Side-chain replacements in a nanobody modelled against dihydrodipicolinate reductase

An arginine on a β-strand marked the site studied on dihydrodipicolinate reductase from Roseobacteraceae, offering both a positive charge and a long side chain to pack against. The site also included a tyrosine, several glutamates and a proline-rich loop near the C terminus.

Target sequence: MRLCRALMPLVLLLCGPVSAQTQLSPEEFMDHAAGRTLTFESLGTGRLVGIEEFLSRQRTVWARSDGSCTYGEVTLTDSQVCFRYEDQWGVNHCWTPYEVDGTIIVVSPGGSRQRVSRITDQPVACYDPPMS

Starting nanobody sequence: EVKLVESGGGLVQPGGSLRLSCAASGGIGSIVLMGWYRQTPGKQRDLVADILSSGNILYGDSVKGRFTISRDNTKNTVYLQMNSLKPEDTAVYYCARIDRVPSGLFYRPYSYWGQGTQVTVSS

The two are predicted to dock like this:
């Protein structure tokens, strides 16, 4: 059995990295997302940011934490997945995706981080229709 | 319940034009989106064009400037005008429609697809 507490801290220090971090291409992210519904939570606080249903590789429904929805379009750059929403058409939200220990994380240019906490095949639910 | 009927496909020479139509009938929800996707054997469906109920339009990069989507709300019909056709445009073209359907206290998007129409661009 584990007998020596001083040895256990030293052994833990000699263990290599506990996680692997891999940047995903935008196409690899979309292979996970297309046809599915992804829940995004703030990495720092764990609060729900929103739920995005990927109707196709190019069109989404974004459900906010208050239950309101908007429709988005997806564009890809060399390294980022970008979203534009009908109710805020002038704003393009771009994210660099990563995989960390089997979990997808997205990072904005400003350093904001979100975790994909759930992936399902279920459609989003909207209390208010998108403005259209 | 929702029925989508495509027409207008066929064989055309490079540089030619075709006009696809998709007539929609039925459904209990409100239309959110109508549009066109295309597929070649062994590949995933690609967006060609769609139009939201707001009128907002999205084109696939390879067709932008050559194809034009439009709709006639009085006939529940969406059209795709395809100009300057290239051999790479050869595919099965599918009409797509997304409805917002009431479900208790909320709404759910439902997707509908047509059976497809073949477009072949060759000399």
């Amino acid at each position: 059995m584990r007998l020596c507490r001083a040895l256990m801290p030293l052994v833990l220090l000699l263990c290599g990295p506990v996680s692997a971090q891999t940047q995903l291409s935008p196409e690899e992210f979309m292979d996970h997302a297309a046809g599915r519904t992804l829940t995004f939570e703030s990495l720092g606080t764990g609060r729900l940011v929103g739920i995005e249903e990927f109707l196709s590789r190019q069109r989404t429904v974004w459900a906010r934490s208050d239950g309101s929805c908007t429709y988005g379009e997806v564009t890809l750059t060399d390294s980022q997945v970008c979203f534009r929403y009908e109710d805020q058409w002038g704003v393009n939200h771009c994210w660099t995706p990563y995989e960390v220990d089997g979990t997808i994380i997205v990072v904005s240019p400003g350093g904001s981080r979100q975790r994909v906490s759930r992936i399902t095949d279920q459609p989003v639910a909207c209390y208010d229709p998108p403005m259209s | 319940e929702v029925k989508l009927v495509e027409s207008g496909g066929g064989l055309v020479q490079p540089g030619g034009s075709l006009r696809l139509s998709c007539a929609a009938s039925g459904g209990i929800g409100s239309i959110v989106l109508m549009g066109w996707y295309r597929q070649t054997p062994g590949k995933q469906r690609d967006l060609v064009a769609d139009i939201l109920s707001s009128g907002n339009i999205l084109y696939g990069d390879s067709v932008k400037g050559r194809f034009t989507i439009s709709r006639d709300n009085t006939k529940n019909t969406v059209y795709l005008q395809m100009n300057s056709l290239k051999p790479e445009d050869t595919a099965v073209y599918y009409c797509a429609r997304i409805d917002r359907v009431p479900s208790g206290l909320f709404y759910r998007p439902y997707s509908y697809w047509g059976q497809g129409t073949q477009v072949t661009v060759s000399s």

All structures and binding outcomes described here were computed predictions, not measurements. Residues are numbered sequentially along each chain, not by an antibody scheme.

In the starting model, target Arg59 formed a salt bridge with binder Asp50 and lay against binder Leu33, Leu52 and Leu58. Framework residues Tyr37 and Leu47 met target Ser56 and Gln58, respectively, while CDR3 ran along the C-terminal loop. Each variant was built on the best design so far and compared with it.

The first variant, p.Ser54Phe in CDR2, was expected to be a far weaker binder. Ser54 had hydrogen-bonded to target Glu86 and touched Ser132, whereas the variant had no reliable pose. Phenylalanine lacks a hydroxyl and is much larger, so a lost bond and crowding were both plausible causes.

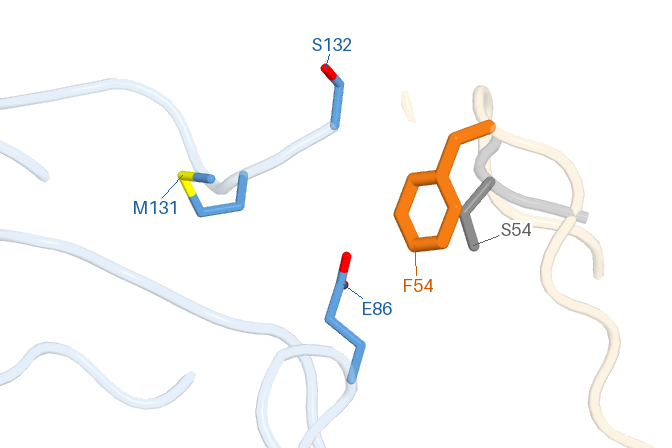
Close-up of p.Ser54Phe, with the old side chain gray, the new one orange, and target Glu86, Met131 and Ser132 blue. Here and below, any dashes link polar atoms that lie close in one sampled model; the text goes by what most predictions agree on, which may be fewer bonds.

With p.Leu52Arg, also in CDR2, the modelled interface deteriorated sharply. Leucine had rested against target Arg59 and Tyr71, but the new complex was too uncertain for contacts to be assigned. Exchanging a nonpolar contact for a positive charge beside the target's own arginine probably cost packing and added repulsion.

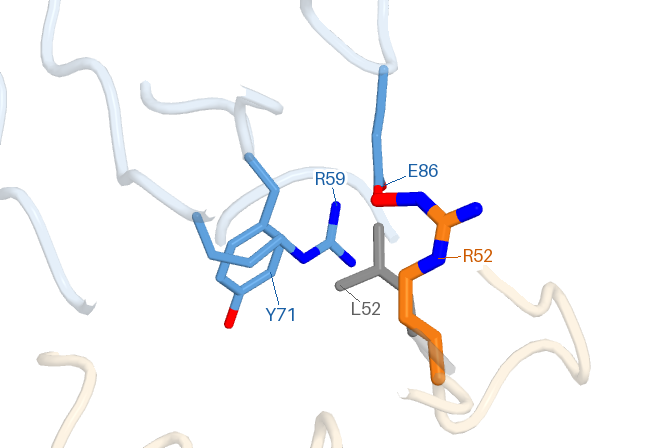
Replacement p.Leu52Arg beside target Arg59, Tyr71 and Glu86.

The CDR2 replacement p.Asp50Trp was strongly disfavored by the calculation. It removed the carboxylate that had paired with target Arg59, and no dependable binding mode emerged. A bulky, neutral indole cannot form that salt bridge and may not have fitted the available space.

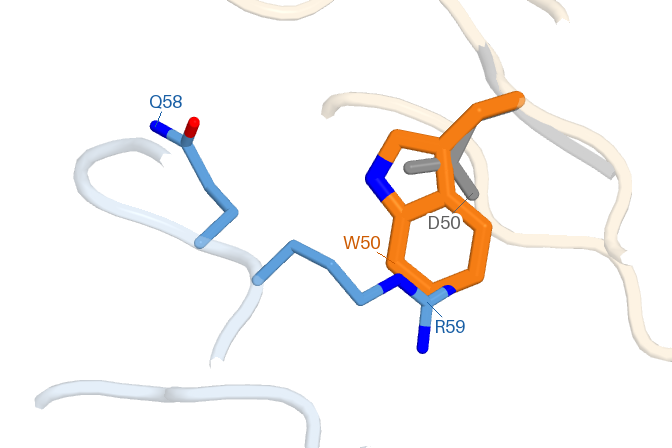
Replacement p.Asp50Trp laid onto the earlier pose, with target Gln58 and Arg59.

At CDR2 position 54, p.Ser54Tyr was predicted to destabilize the complex greatly. The nanobody could not be placed with confidence, so nothing showed that tyrosine could take over serine's hydrogen bond to target Glu86. A hydroxyl alone was apparently insufficient, perhaps because the ring held it too far from the backbone.

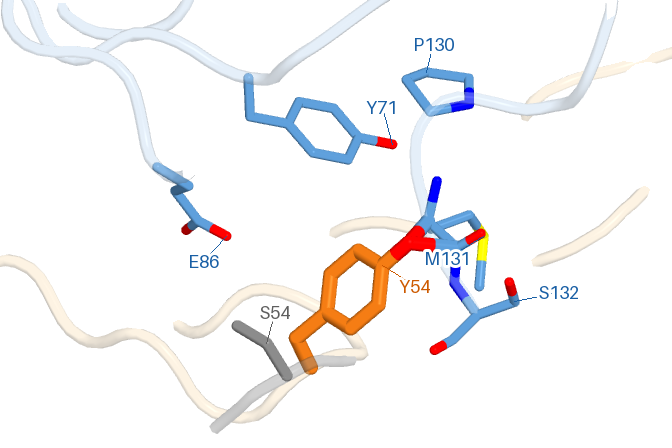
Replacement p.Ser54Tyr near target Tyr71, Glu86, Met131 and Ser132.

The variant p.Asp50Tyr + p.Ile98Tyr was expected to be a much weaker binder. Asp50 had supplied the salt bridge to target Arg59, and Ile98 in CDR3 had made a hydrophobic contact with target Leu55. Neither tyrosine could be located reliably. Loss of the charge pair was a plausible cause, although the two effects could not be separated.

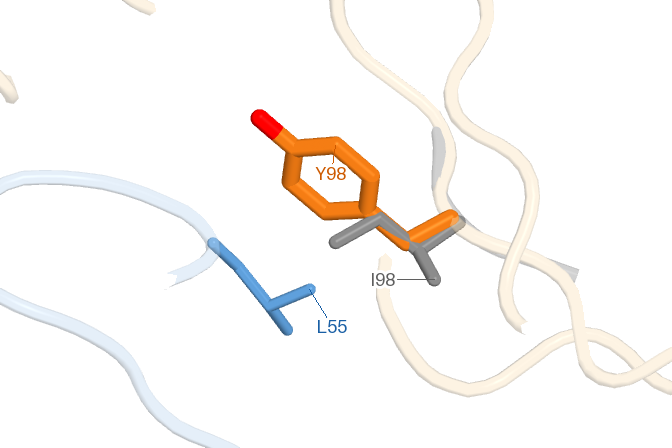
Replacement p.Ile98Tyr superimposed on the earlier pose, with target Leu55.

With p.Leu58Ile in CDR2, the modelled interface improved. Isoleucine lay against target Gln58, Arg59 and Glu73, just as leucine had, so the contacts did not explain the gain. Its β-branched shape may have suited the local backbone while keeping a nonpolar surface of similar size. This variant became the best design so far.

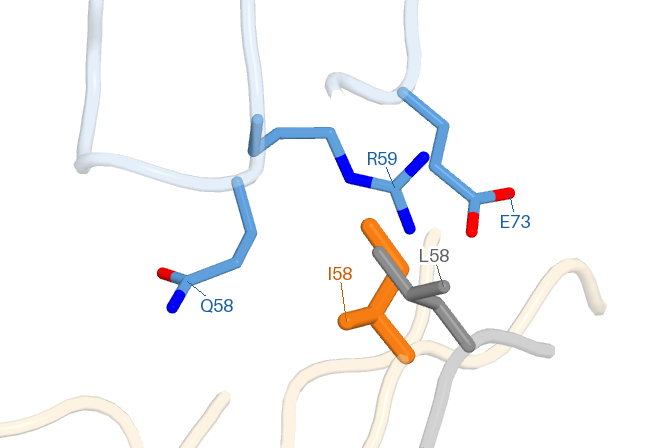
Replacement p.Leu58Ile with target Gln58, Arg59 and Glu73.

The calculation heavily disfavored p.Asp50Gly + p.Phe106Ile. Glycine left no side chain to pair with target Arg59, and isoleucine removed a CDR3 ring that had covered target Cys126 and Tyr127. No trustworthy pose resulted. Both large and small neutral residues at position 50 had now accompanied steep losses, consistent with a need for the charge, though the change at 106 may have contributed.

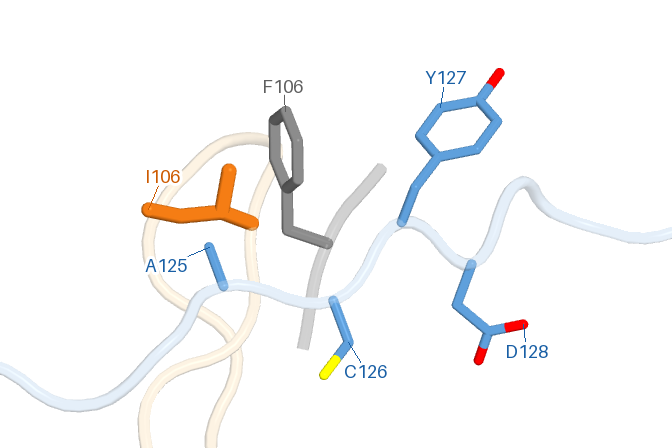
Replacement p.Phe106Ile laid onto the earlier pose, with target Ala125 through Asp128.

Combining p.Ser54Leu + p.Ile58Trp in CDR2 was predicted to destabilize the complex severely. Ser54 had bonded to target Glu86, and Ile58 had fitted against target Gln58, Arg59 and Glu73. The new arrangement was unresolved. Leucine's side chain cannot donate a hydrogen bond and tryptophan needs much more room than isoleucine, so either could have been responsible.

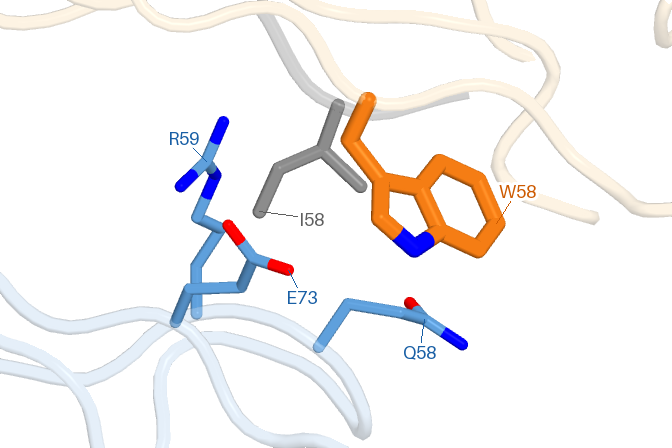
Replacement p.Ile58Trp beside target Gln58, Arg59 and Glu73.

For p.Leu52Asp + p.Ser54Ala, the modelled interface deteriorated greatly. The pair removed both the nonpolar surface facing target Arg59 and Tyr71 and the hydroxyl directed at Glu86, leaving no credible docking geometry. An additional negative charge near the target arginine evidently did not compensate.

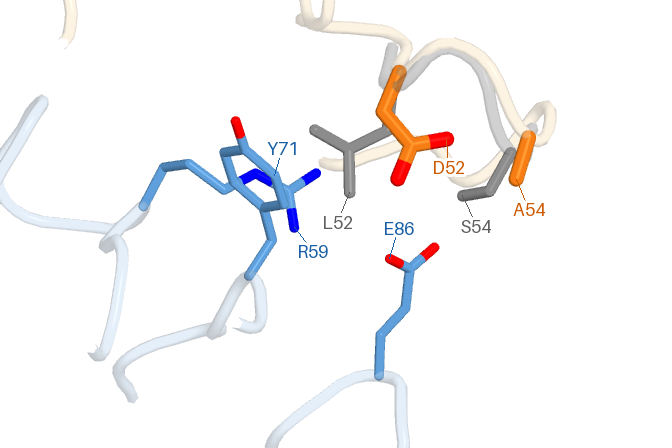
Replacements p.Leu52Asp + p.Ser54Ala on the earlier pose, with target Arg59, Tyr71 and Glu86.

In CDR3, p.Leu105Arg left predicted binding essentially unchanged. Leucine had contacted target Tyr127 and Pro130 and shared a backbone hydrogen bond with Asp128. Arginine only grazed target Cys126 and Tyr127, while binder Tyr107 gained a contact with target Pro129. The position appeared tolerant, possibly because a charged side chain there could reach solvent. The variant was not carried forward.

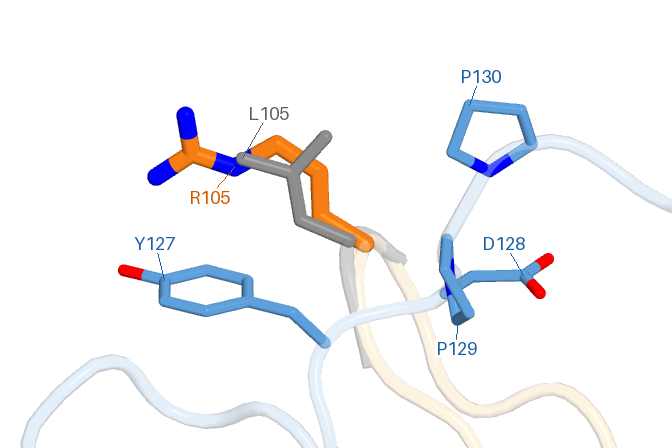
Replacement p.Leu105Arg along target Tyr127 through Pro130.

The pair p.Ser54Asn + p.Leu105Gly was expected to be a far weaker binder. Ser54 had engaged target Glu86 and Leu105 the C-terminal loop, but the variant's contacts could not be established. Asparagine is polar yet longer than serine, and glycine removes packing surface while loosening the backbone. Either change might have accounted for the loss.

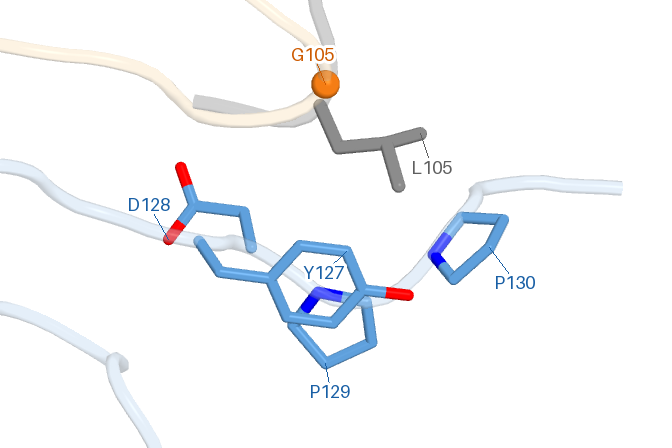
Replacement p.Leu105Gly near target Tyr127, Asp128, Pro129 and Pro130.

The CDR3 replacement p.Tyr107Ile was disfavored by the calculation. Isoleucine kept the backbone hydrogen bond to target Cys126 and the contact with Asp128, but no longer packed against Cys126. Binder Arg108 also lost its hold on target Pro123 and Ala125, and binder Pro109 left target Val61. The tyrosine ring therefore seemed to help seat the adjoining stretch of CDR3.

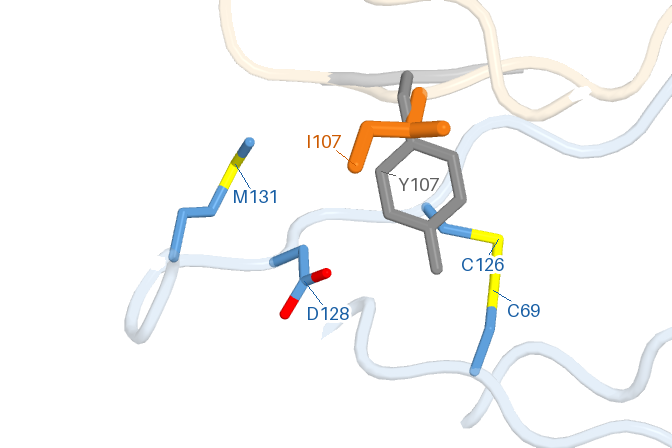
Replacement p.Tyr107Ile with target Cys69, Cys126, Asp128 and Met131.

Introducing p.Asn56Asp + p.Tyr107Trp was predicted to destabilize the complex greatly. Asn56 in CDR2 had hydrogen-bonded to target Arg59, and Tyr107 had lain along target Cys126 and Asp128. Although aspartate might attract arginine and tryptophan remains aromatic, the nanobody found no well-defined position. The earlier contacts did not reveal why.

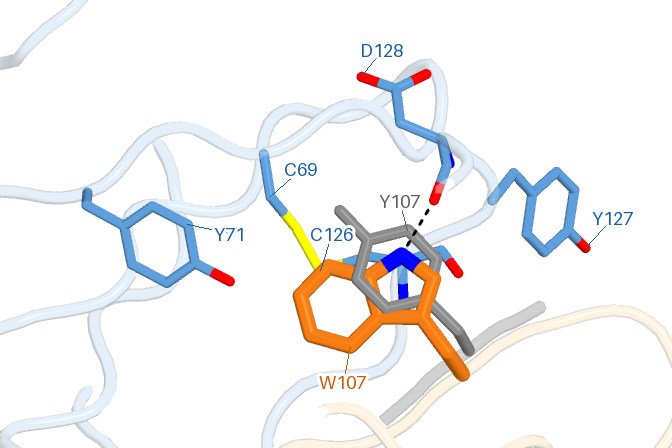
Replacement p.Tyr107Trp among target Cys69, Tyr71, Cys126 and Asp128.

With p.Ile58Asn + p.Leu105Arg, the modelled interface deteriorated. Asn58 touched and hydrogen-bonded to target Glu73 but gave up isoleucine's contacts with Gln58 and Arg59. Arg105 retained only target Tyr127, and binder Asp50 gained packing against Arg59. Because p.Leu105Arg alone had been neutral, Asn58 was the likelier cause, suggesting that nonpolar coverage there mattered more than an added hydrogen bond.

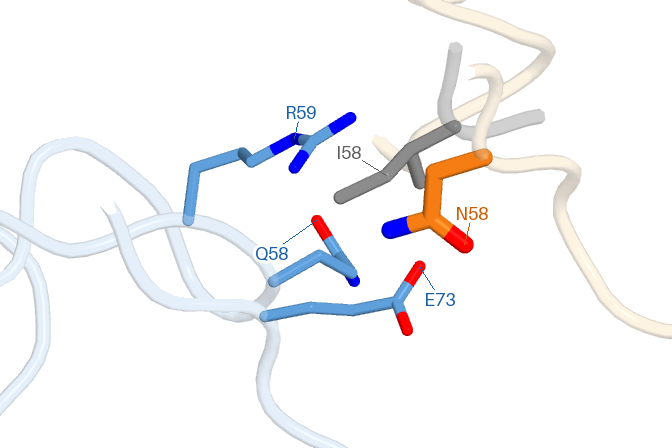
Replacement p.Ile58Asn facing target Gln58, Arg59 and Glu73.

The variant p.Leu52Ala + p.Pro109Tyr was expected to be a weaker binder. In CDR3, Pro109 had touched target Val61 and Val124, whereas tyrosine reached Val61, Tyr71 and Cys126. Ala52 lost leucine's contacts with target Arg59 and Tyr71 and merely brushed Glu86. Binder Asn56 traded its bond to Arg59 for contact with Glu86, and Ile58 parted from target Gln58 and Arg59. This pattern suggested that shortening residue 52 loosened CDR2, although neither replacement was tested alone.

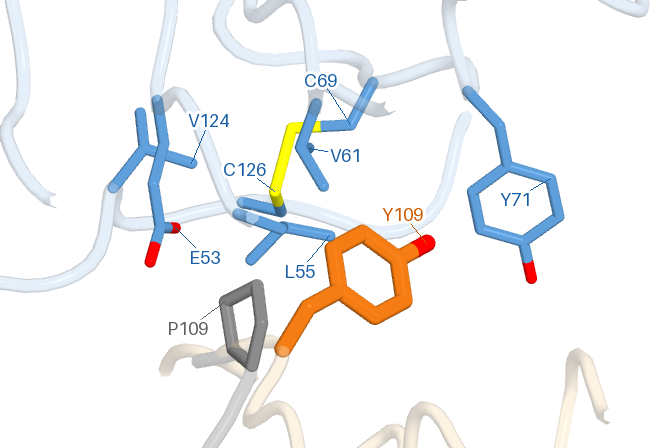
Replacement p.Pro109Tyr among target Val61, Tyr71, Val124 and Cys126.

The calculation strongly favored p.Leu105Arg + p.Arg108Tyr, both in CDR3. Arg105 kept the contact with target Tyr127 and the backbone bond to Asp128, though not the contact with Pro130. Arg108 had bonded to the backbone of target Pro123 and touched Ala125, whereas tyrosine lay across Val124 and Ala125. Since p.Leu105Arg alone had changed little, the gain probably depended on Tyr108, whose ring may have suited this nonpolar stretch better than a charged group. Both replacements entered the best design so far.

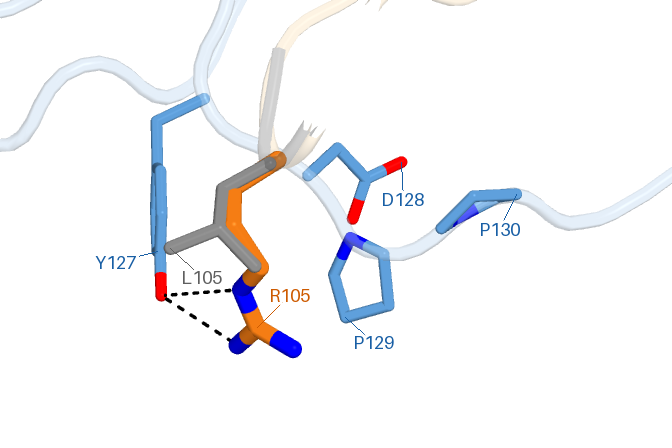
Replacement p.Leu105Arg beside target Tyr127, Asp128, Pro129 and Pro130.

Adding p.Val32Ala + p.Pro109Tyr was predicted to stabilize the complex. In CDR1, Ala32 preserved valine's contact with target Tyr71. Tyr109 kept proline's contact with target Val61, left Val124, and both packed against and hydrogen-bonded to Tyr71. Elsewhere, binder Tyr37 exchanged packing for a hydrogen bond with target Ser56, Asp50 gained packing against target Arg59, and Leu52 lost a contact with target Glu86. The smaller alanine may have made room for the ring, and Leu52 was intact, unlike in the earlier Tyr109 variant. Neither replacement could be credited alone, and both were carried forward.

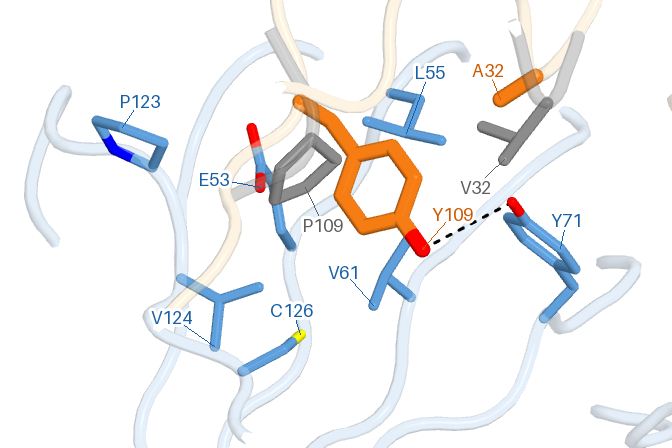
Replacements p.Val32Ala + p.Pro109Tyr with target Val61, Tyr71, Val124 and Cys126.

With p.Asn56Val + p.Tyr107Gln, the modelled interface deteriorated steeply. Asn56 had bonded to target Arg59 through both backbone and side chain and had touched Trp89. Tyr107 had paired with the backbone of target Cys126 and covered Cys126 through Asp128. The variant gave no reliable pose, plausibly through loss of the amide at 56, the ring at 107, or both.

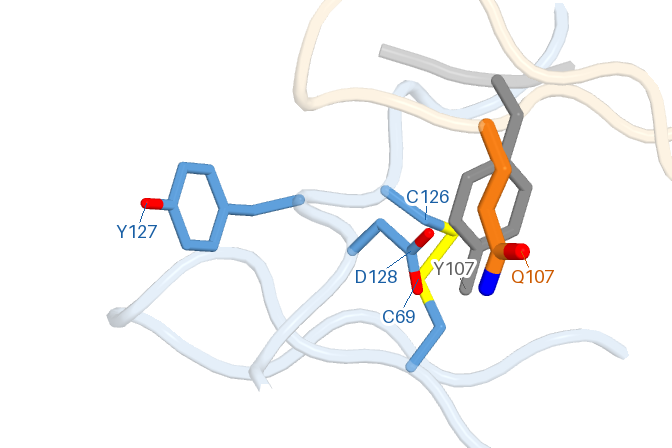
Replacement p.Tyr107Gln near target Cys69, Cys126, Tyr127 and Asp128.

The best design overall carried p.Val32Ala + p.Leu58Ile + p.Leu105Arg + p.Arg108Tyr + p.Pro109Tyr. Its interface was modelled with confidence, and it was expected to be a far stronger binder than the starting nanobody.

Final sequence: EVKLVESGGGLVQPGGSLRLSCAASGGIGSIALMGWYRQTPGKQRDLVADILSSGNIIYGDSVKGRFTISRDNTKNTVYLQMNSLKPEDTAVYYCARIDRVPSGRFYYYYSYWGQGTQVTVSS

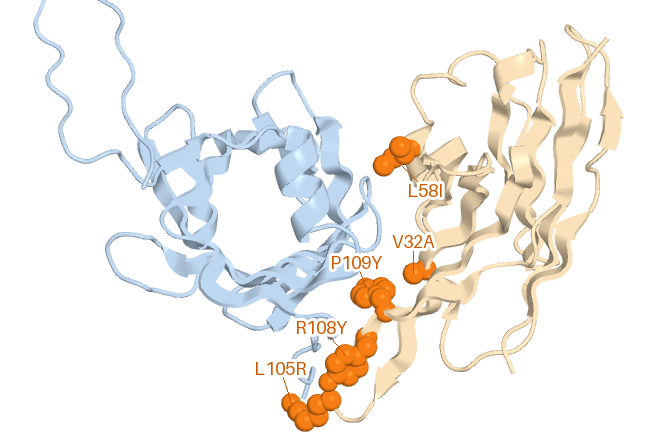
The whole final complex, with the target pale blue, the binder pale orange, and side chains that differ from the start as orange spheres.

The predictions favored a binder that surrounded target Arg59 with an acidic residue at 50, leucine at 52 and a compact, branched hydrophobe at 58. Serine at 54 supplied a small donor for target Glu86. Asn56 added hydrogen bonds to Arg59, although its contribution was never isolated. Along the target's C-terminal loop, the predictions favored an aromatic CDR3, with Phe106 retained, Tyr107 paired with the backbone of Cys126, and Tyr108 covering Pro123 through Ala125. Tyr109, together with alanine at 32, engaged target Tyr71, while position 105 accepted either leucine or arginine.

The calculations argued against large rings at 54, a positive charge at 52, removal of the carboxylate at 50, and isoleucine in place of the ring at 107. Paired replacements also cautioned, less directly, against shortening residue 52 or making residue 58 polar.